# Designing a minibinder for the Prp protease

The target is the ribosomal-processing cysteine protease Prp from Faecalicoccus.

Target sequence: MIHISIHQTDEDCEITIDGHAQYAEPGKDIVCSAVSTLFDTLMSALQLSSSEVYEYEDPPKARIKRVDEWAGSSIDIFRIGVRGVEAQYPDYVSVSDW

Starting binder: GLPYLRIWFRVDDPEELAEKARRILDVASELGFADFTISADVLRSPFGGVLTLSVAFASSSEEALDEIARRLRSVLRRRARRR

All structures and outcomes here are computed predictions, not measurements, and real binding may differ.

## A69V

What happens when A69, in the binder's second helix, becomes valine?

Prediction: Affinity is lower, so the starting design remains the baseline. Alanine rests against target Y54, whereas with valine the model finds no reliable binding arrangement. The branched side chain may fit poorly here.

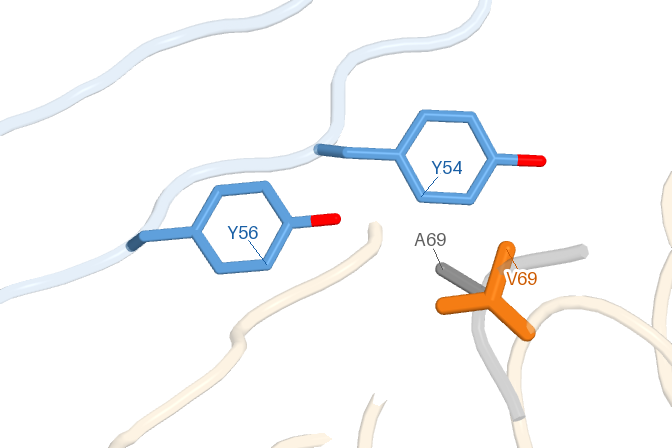
A69V beside target Y54 and Y56, with the old side chain gray, the new one orange and target residues blue. Dashes in these pictures mark polar contacts in a single prediction; the discussion ignores those that don't recur across predictions.

## L72I/R73S

What comes of swapping two neighbors in that helix?

Prediction: The modelled interaction gets stronger, and both swaps enter the baseline. Binder R73 sits near target K65, another positive charge; serine instead hydrogen-bonds to K65 and lies against target Y54. Binder I72 grazes Y54, where leucine has no consistent contact. Relieving repulsion is a plausible cause, though neither swap is tested alone.

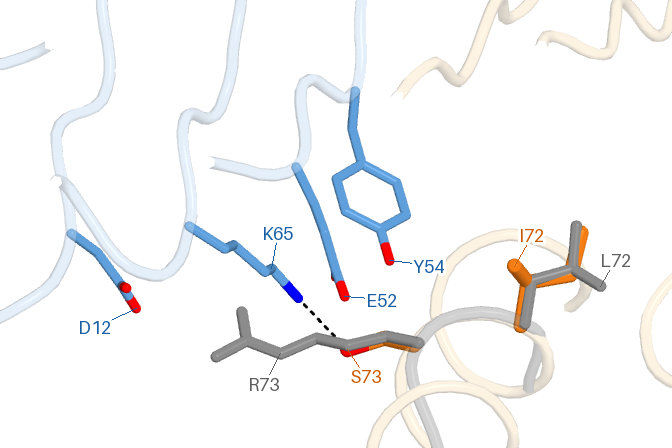
L72I/R73S with target E52, Y54 and K65.

## R6K/A69M

How does the binder fare with lysine in its first strand and methionine in the helix?

Prediction: Affinity is lower, and the baseline stands. Binder K6 keeps the backbone hydrogen bond to target E55 but loses arginine's salt bridge to it. Binder M69 reaches beyond target Y54 to R63. The lost charge pairing, the added bulk or both could be responsible.

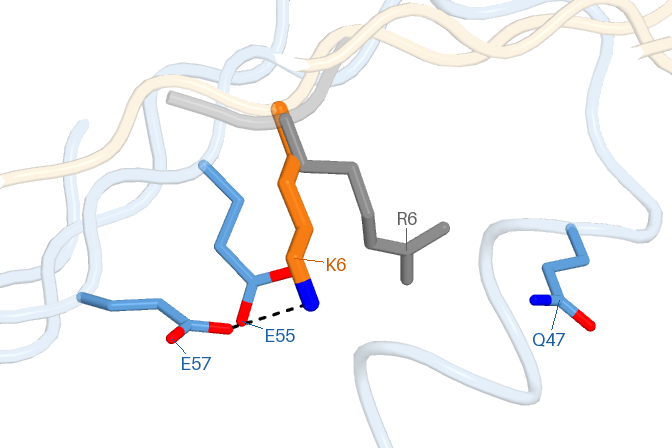
R6K with target Q47, E55 and E57.

## I7V

Does shortening I7 in the first strand matter?

Prediction: Affinity is about the same, so isoleucine stays. Valine still leans on target Y54, and binder I72 now settles against that ring too, perhaps making up for the missing carbon.

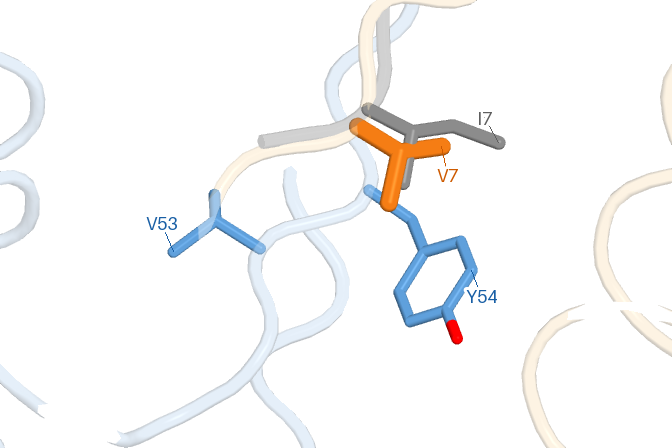
I7V with target V53 and Y54.

## Y4R

What does arginine do near the start of the first strand?

Prediction: Affinity is higher, and R4 joins the baseline. Both residues lie against target E57, and tyrosine's backbone hydrogen bond to it actually disappears. A positive charge may suit this acidic neighbor, although no salt bridge appears.

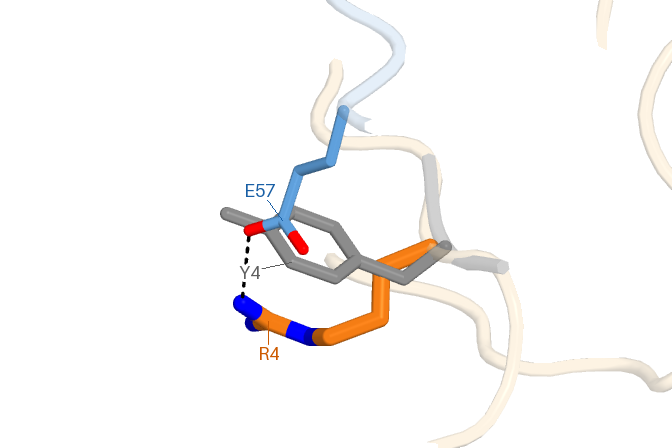
Y4R with target E57.

## I7G

What if binder position 7 has no side chain?

Prediction: The modelled interaction gets much weaker, and the swap is dropped. Isoleucine's packing on target Y54 gives way to faint contact with V53 and Y54, and new helix contacts with target E52 do not compensate. Glycine probably leaves a gap and may loosen the strand.

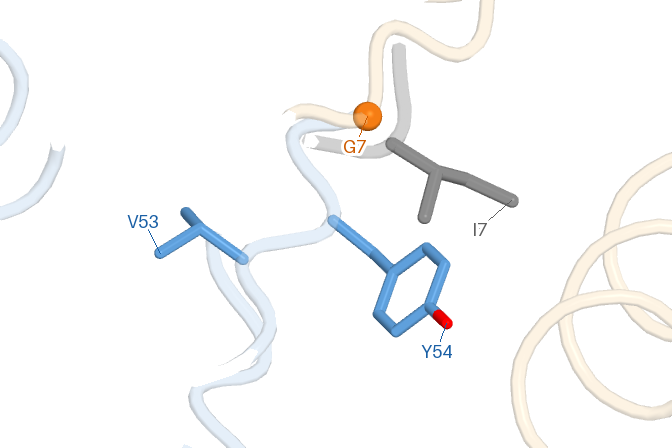
I7G with target V53 and Y54.

## F9I

How does isoleucine compare with phenylalanine farther along the strand?

Prediction: Affinity falls, so the binder keeps F9. Either side chain rests on target E52, leaving the contacts with little to explain the difference.

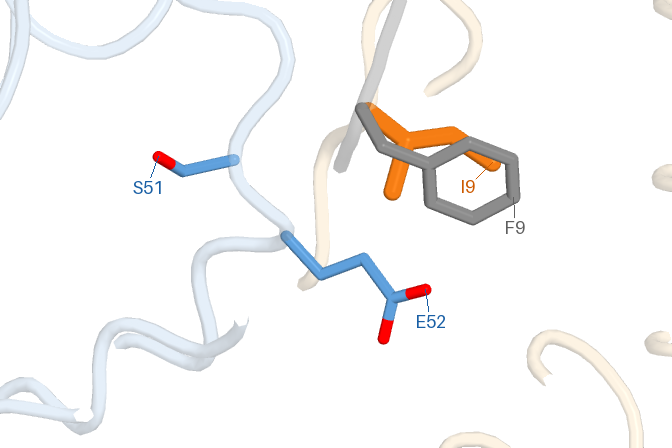
F9I with target S51 and E52.

## L5I/F9R

What follows from these two swaps in the first strand?

Prediction: Affinity is far lower, and neither is kept. In the baseline, L5 nestles against target Y54 and Y56, and F9 against target E52. The variant cannot be placed confidently on the target, and the effects of reshaping one side chain and charging the other cannot be separated.

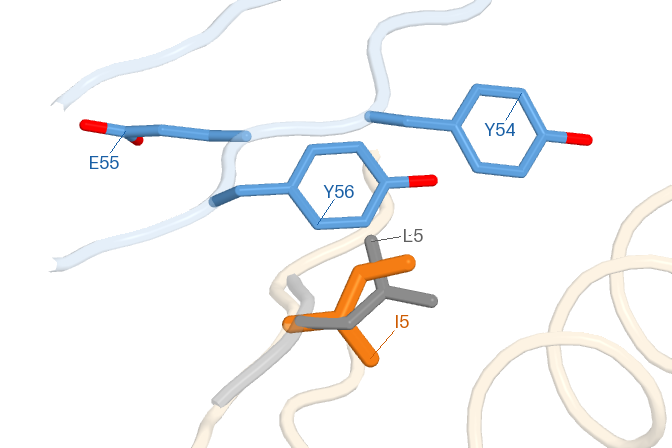
L5I with target Y54, E55 and Y56.

## L43H/A69F

What is the effect of rings in the second strand and second helix?

Prediction: The modelled interaction weakens, leaving the baseline unchanged. Binder H43 only brushes target Q47, which leucine contacts more fully. Binder F69 touches target Y54 and R63, as methionine does. Either swap may be costly, and the extra contacts evidently bring no net gain.

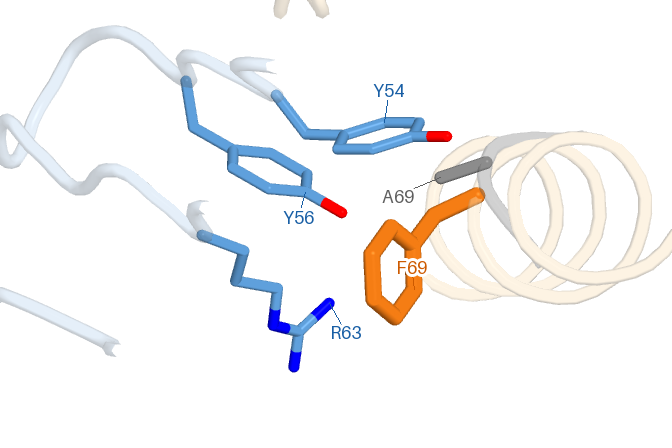
A69F with target Y54, Y56 and R63.

## W8V/R77Q

What happens with valine in the first strand and glutamine in the helix?

Prediction: Affinity is lower, so both are discarded. Binder W8 spreads across target M43, Q47, V53 and E55; valine keeps just the Q47 contact and the backbone hydrogen bond to V53. Binder Q77 removes a positive charge near target K65 and R66 but makes little contact itself. The lost ring may outweigh any relief from repulsion.

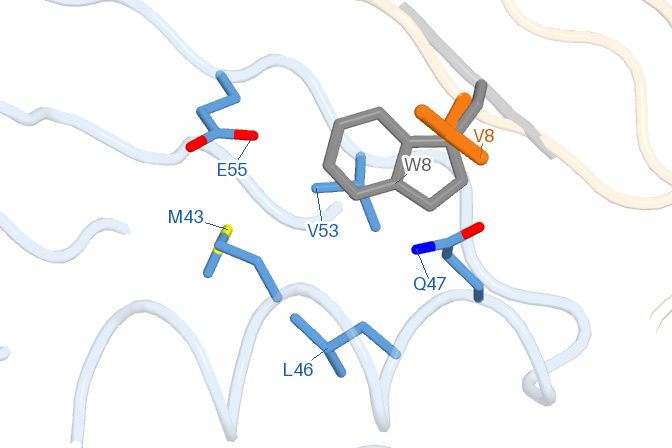
W8V with target M43, Q47, V53 and E55.

## I7T

How does threonine behave at binder position 7?

Prediction: Affinity drops sharply, and I7 remains. Threonine still meets target Y54 and adds a hydrogen bond to the backbone of target V53, while binder F9 loses target E52. Since similarly shaped valine is tolerated, the hydroxyl is the likely problem: this site seems to favor nonpolar carbon.

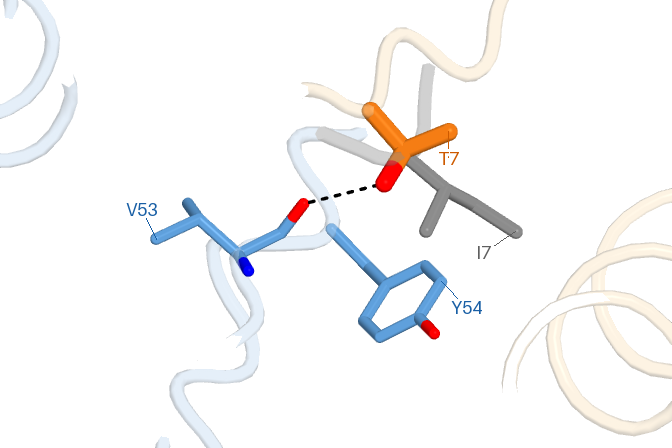
I7T with target V53 and Y54.

## A69V

What does this swap do now that the baseline carries R4, I72 and S73?

Prediction: The modelled interaction gets much weaker, and alanine stays. Valine still contacts target Y54, but hydrogen bonds from binder D66 to target Y56 and from binder S73 to Y54 vanish. The extra bulk may displace the helix.

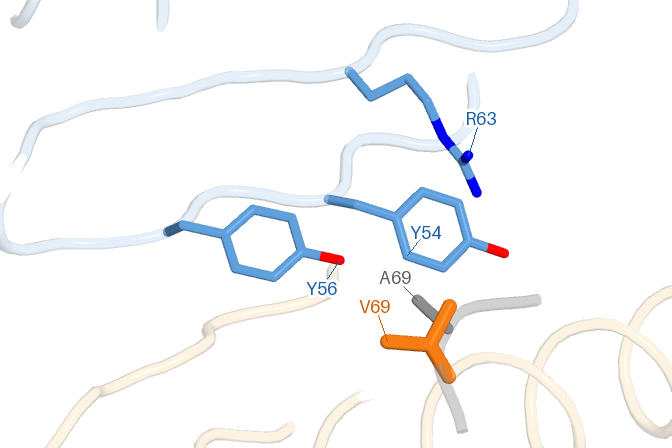
A69V with target Y54, Y56 and R63.

## L5K/F47K

What if lysines replace nonpolar residues in the first strand and a loop?

Prediction: Affinity is much lower, and the baseline holds. Binder L5 normally meets target Y54 and Y56, and binder F47 meets target W70. With the lysines, no dependable complex emerges. Charge probably suits these aromatic surfaces poorly, though either swap could dominate.

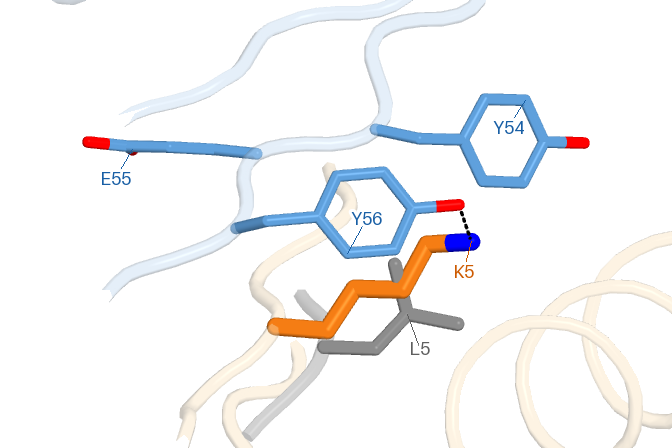
L5K with target Y54, E55 and Y56.

## W8Y

How does tyrosine compare with tryptophan at binder position 8?

Prediction: The modelled interaction gets stronger, and Y8 is carried forward. Tyrosine retains contact with target Q47, V53 and E55, adds L46, and forms hydrogen bonds to E55 and the backbone of M43. A ring with a hydroxyl appears well matched to this partly polar site.

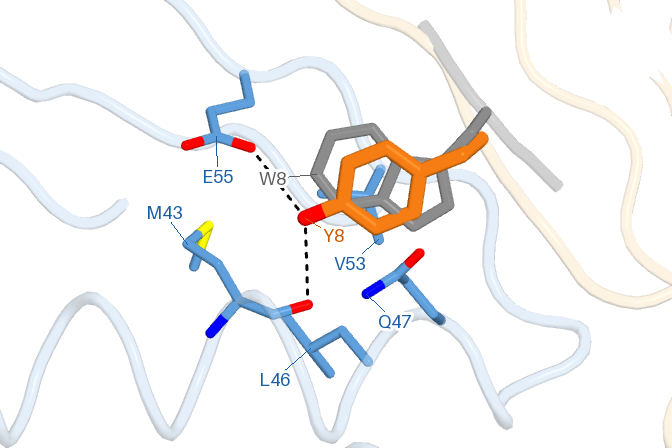
W8Y with target M43, L46, Q47, V53 and E55.

## L5N

What does asparagine do at binder position 5?

Prediction: Affinity is far lower, so leucine is retained. Its packing on target Y54 and Y56 is replaced by glancing contact with E55, Y56 and E57, and binder Y8 loses target M43 and L46. This single swap suggests that the target's tyrosines need a well-fitting nonpolar partner.

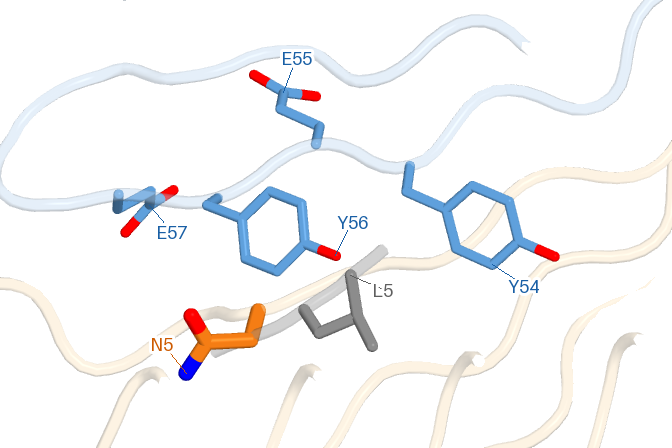
L5N with target Y54, E55, Y56 and E57.

## R10A/V55I

What results from alanine in the first strand and isoleucine in the third?

Prediction: Affinity rises, and the baseline takes both swaps. Binder A10 gives up arginine's contacts with target L48 and S50, but keeps the backbone hydrogen bond to S49 and sits against that residue. Binder T52 gains a hydrogen bond to the backbone of target Q47, while Y8 loses its bond to target M43. Binder position 55 has no lasting target contact either way, so any contribution is probably indirect. Neither swap can be credited alone.

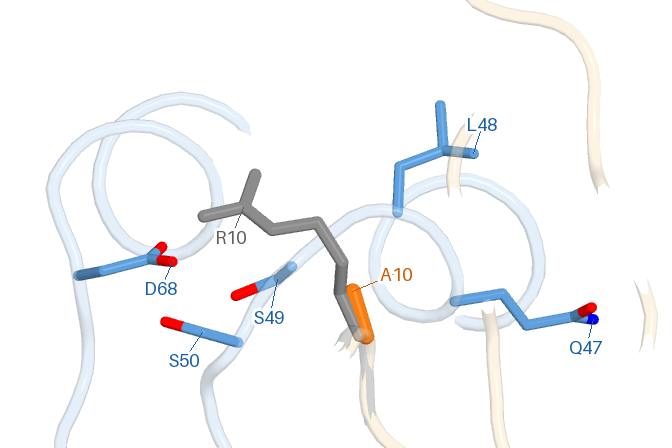
R10A with target Q47, L48, S49 and S50.

## A69V

And how does valine fare here with Y8, A10 and I55 in place?

Prediction: Affinity is again lower, and A69 stays. Contact with target Y54 persists, and binder R6 even gains a salt bridge to target E55. The contacts do not explain the decline, but it recurs in every background tried.

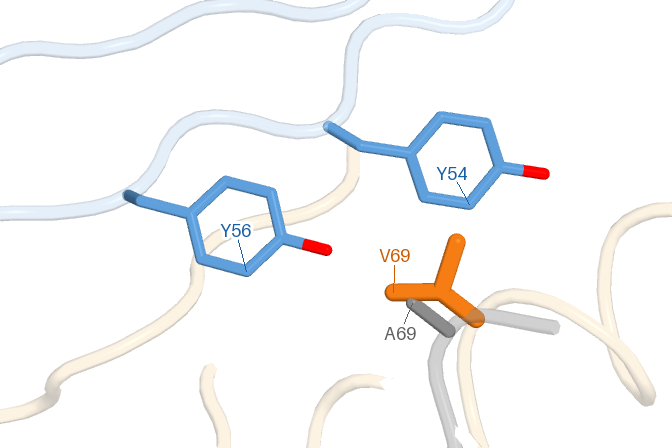
A69V with target Y54 and Y56.

## I7A/S73F

What if the strand residue shrinks while the helix residue grows?

Prediction: The modelled interaction becomes far weaker, and neither swap is adopted. Both positions still touch target Y54, and binder F73 also reaches target K65. The contacts reveal no obvious fault; alanine may underfill its site, or phenylalanine may crowd the helix.

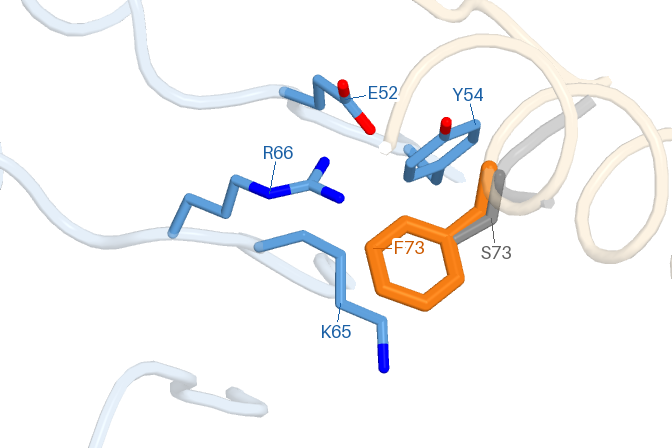
S73F with target E52, Y54, K65 and R66.

## Y8K/S73Y

What happens with lysine in the strand and tyrosine in the helix?

Prediction: Affinity is much lower, so the baseline is unchanged. Binder K8 forms a salt bridge with target E55 but loses target L46 and V53, including the backbone hydrogen bond. Binder Y73 reaches target E52 and V53 while giving up serine's hydrogen bond to Y54. Disturbed strand pairing is a possible cause, and either swap could contribute.

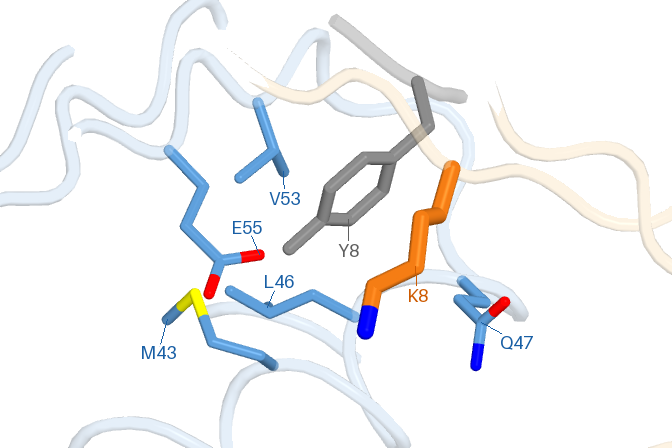
Y8K with target L46, Q47, V53 and E55.

## The final design

The best design carries Y4R/W8Y/R10A/V55I/L72I/R73S. Its predicted affinity is far higher than that of the starting binder, and its interface is modelled with confidence.

Final binder: GLPRLRIYFAVDDPEELAEKARRILDVASELGFADFTISADVLRSPFGGVLTLSIAFASSSEEALDEIARRISSVLRRRARRR

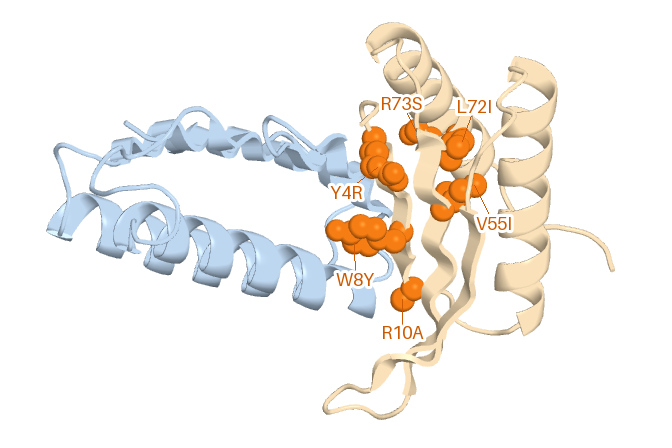
The final complex, with the target pale blue, the binder pale orange and side chains that differ from the start as orange spheres.

## What does this target want from a binder?

The predictions favor a strand that pairs with the target's backbone, through binder positions 6, 8 and 10 to target E55, V53 and S49. Nonpolar side chains should meet target Y54: leucine at binder position 5, and isoleucine or valine at 7. Tyrosine is the preferred residue tried at 8, phenylalanine outperforms isoleucine at 9, and arginine is favored at 4, beside target E57. Binder L43 and F47 extend the interface to target Q47, L48 and W70, though neither is changed alone.

The helix seems to need small residues against target Y54: alanine at 69 and, on evidence from paired swaps only, serine at 73. The predictions argue against polar residues at 5 or 7, glycine at 7, added bulk at 69 and, more tentatively, losing the ring at 8 or placing a positive charge at 73 near target K65.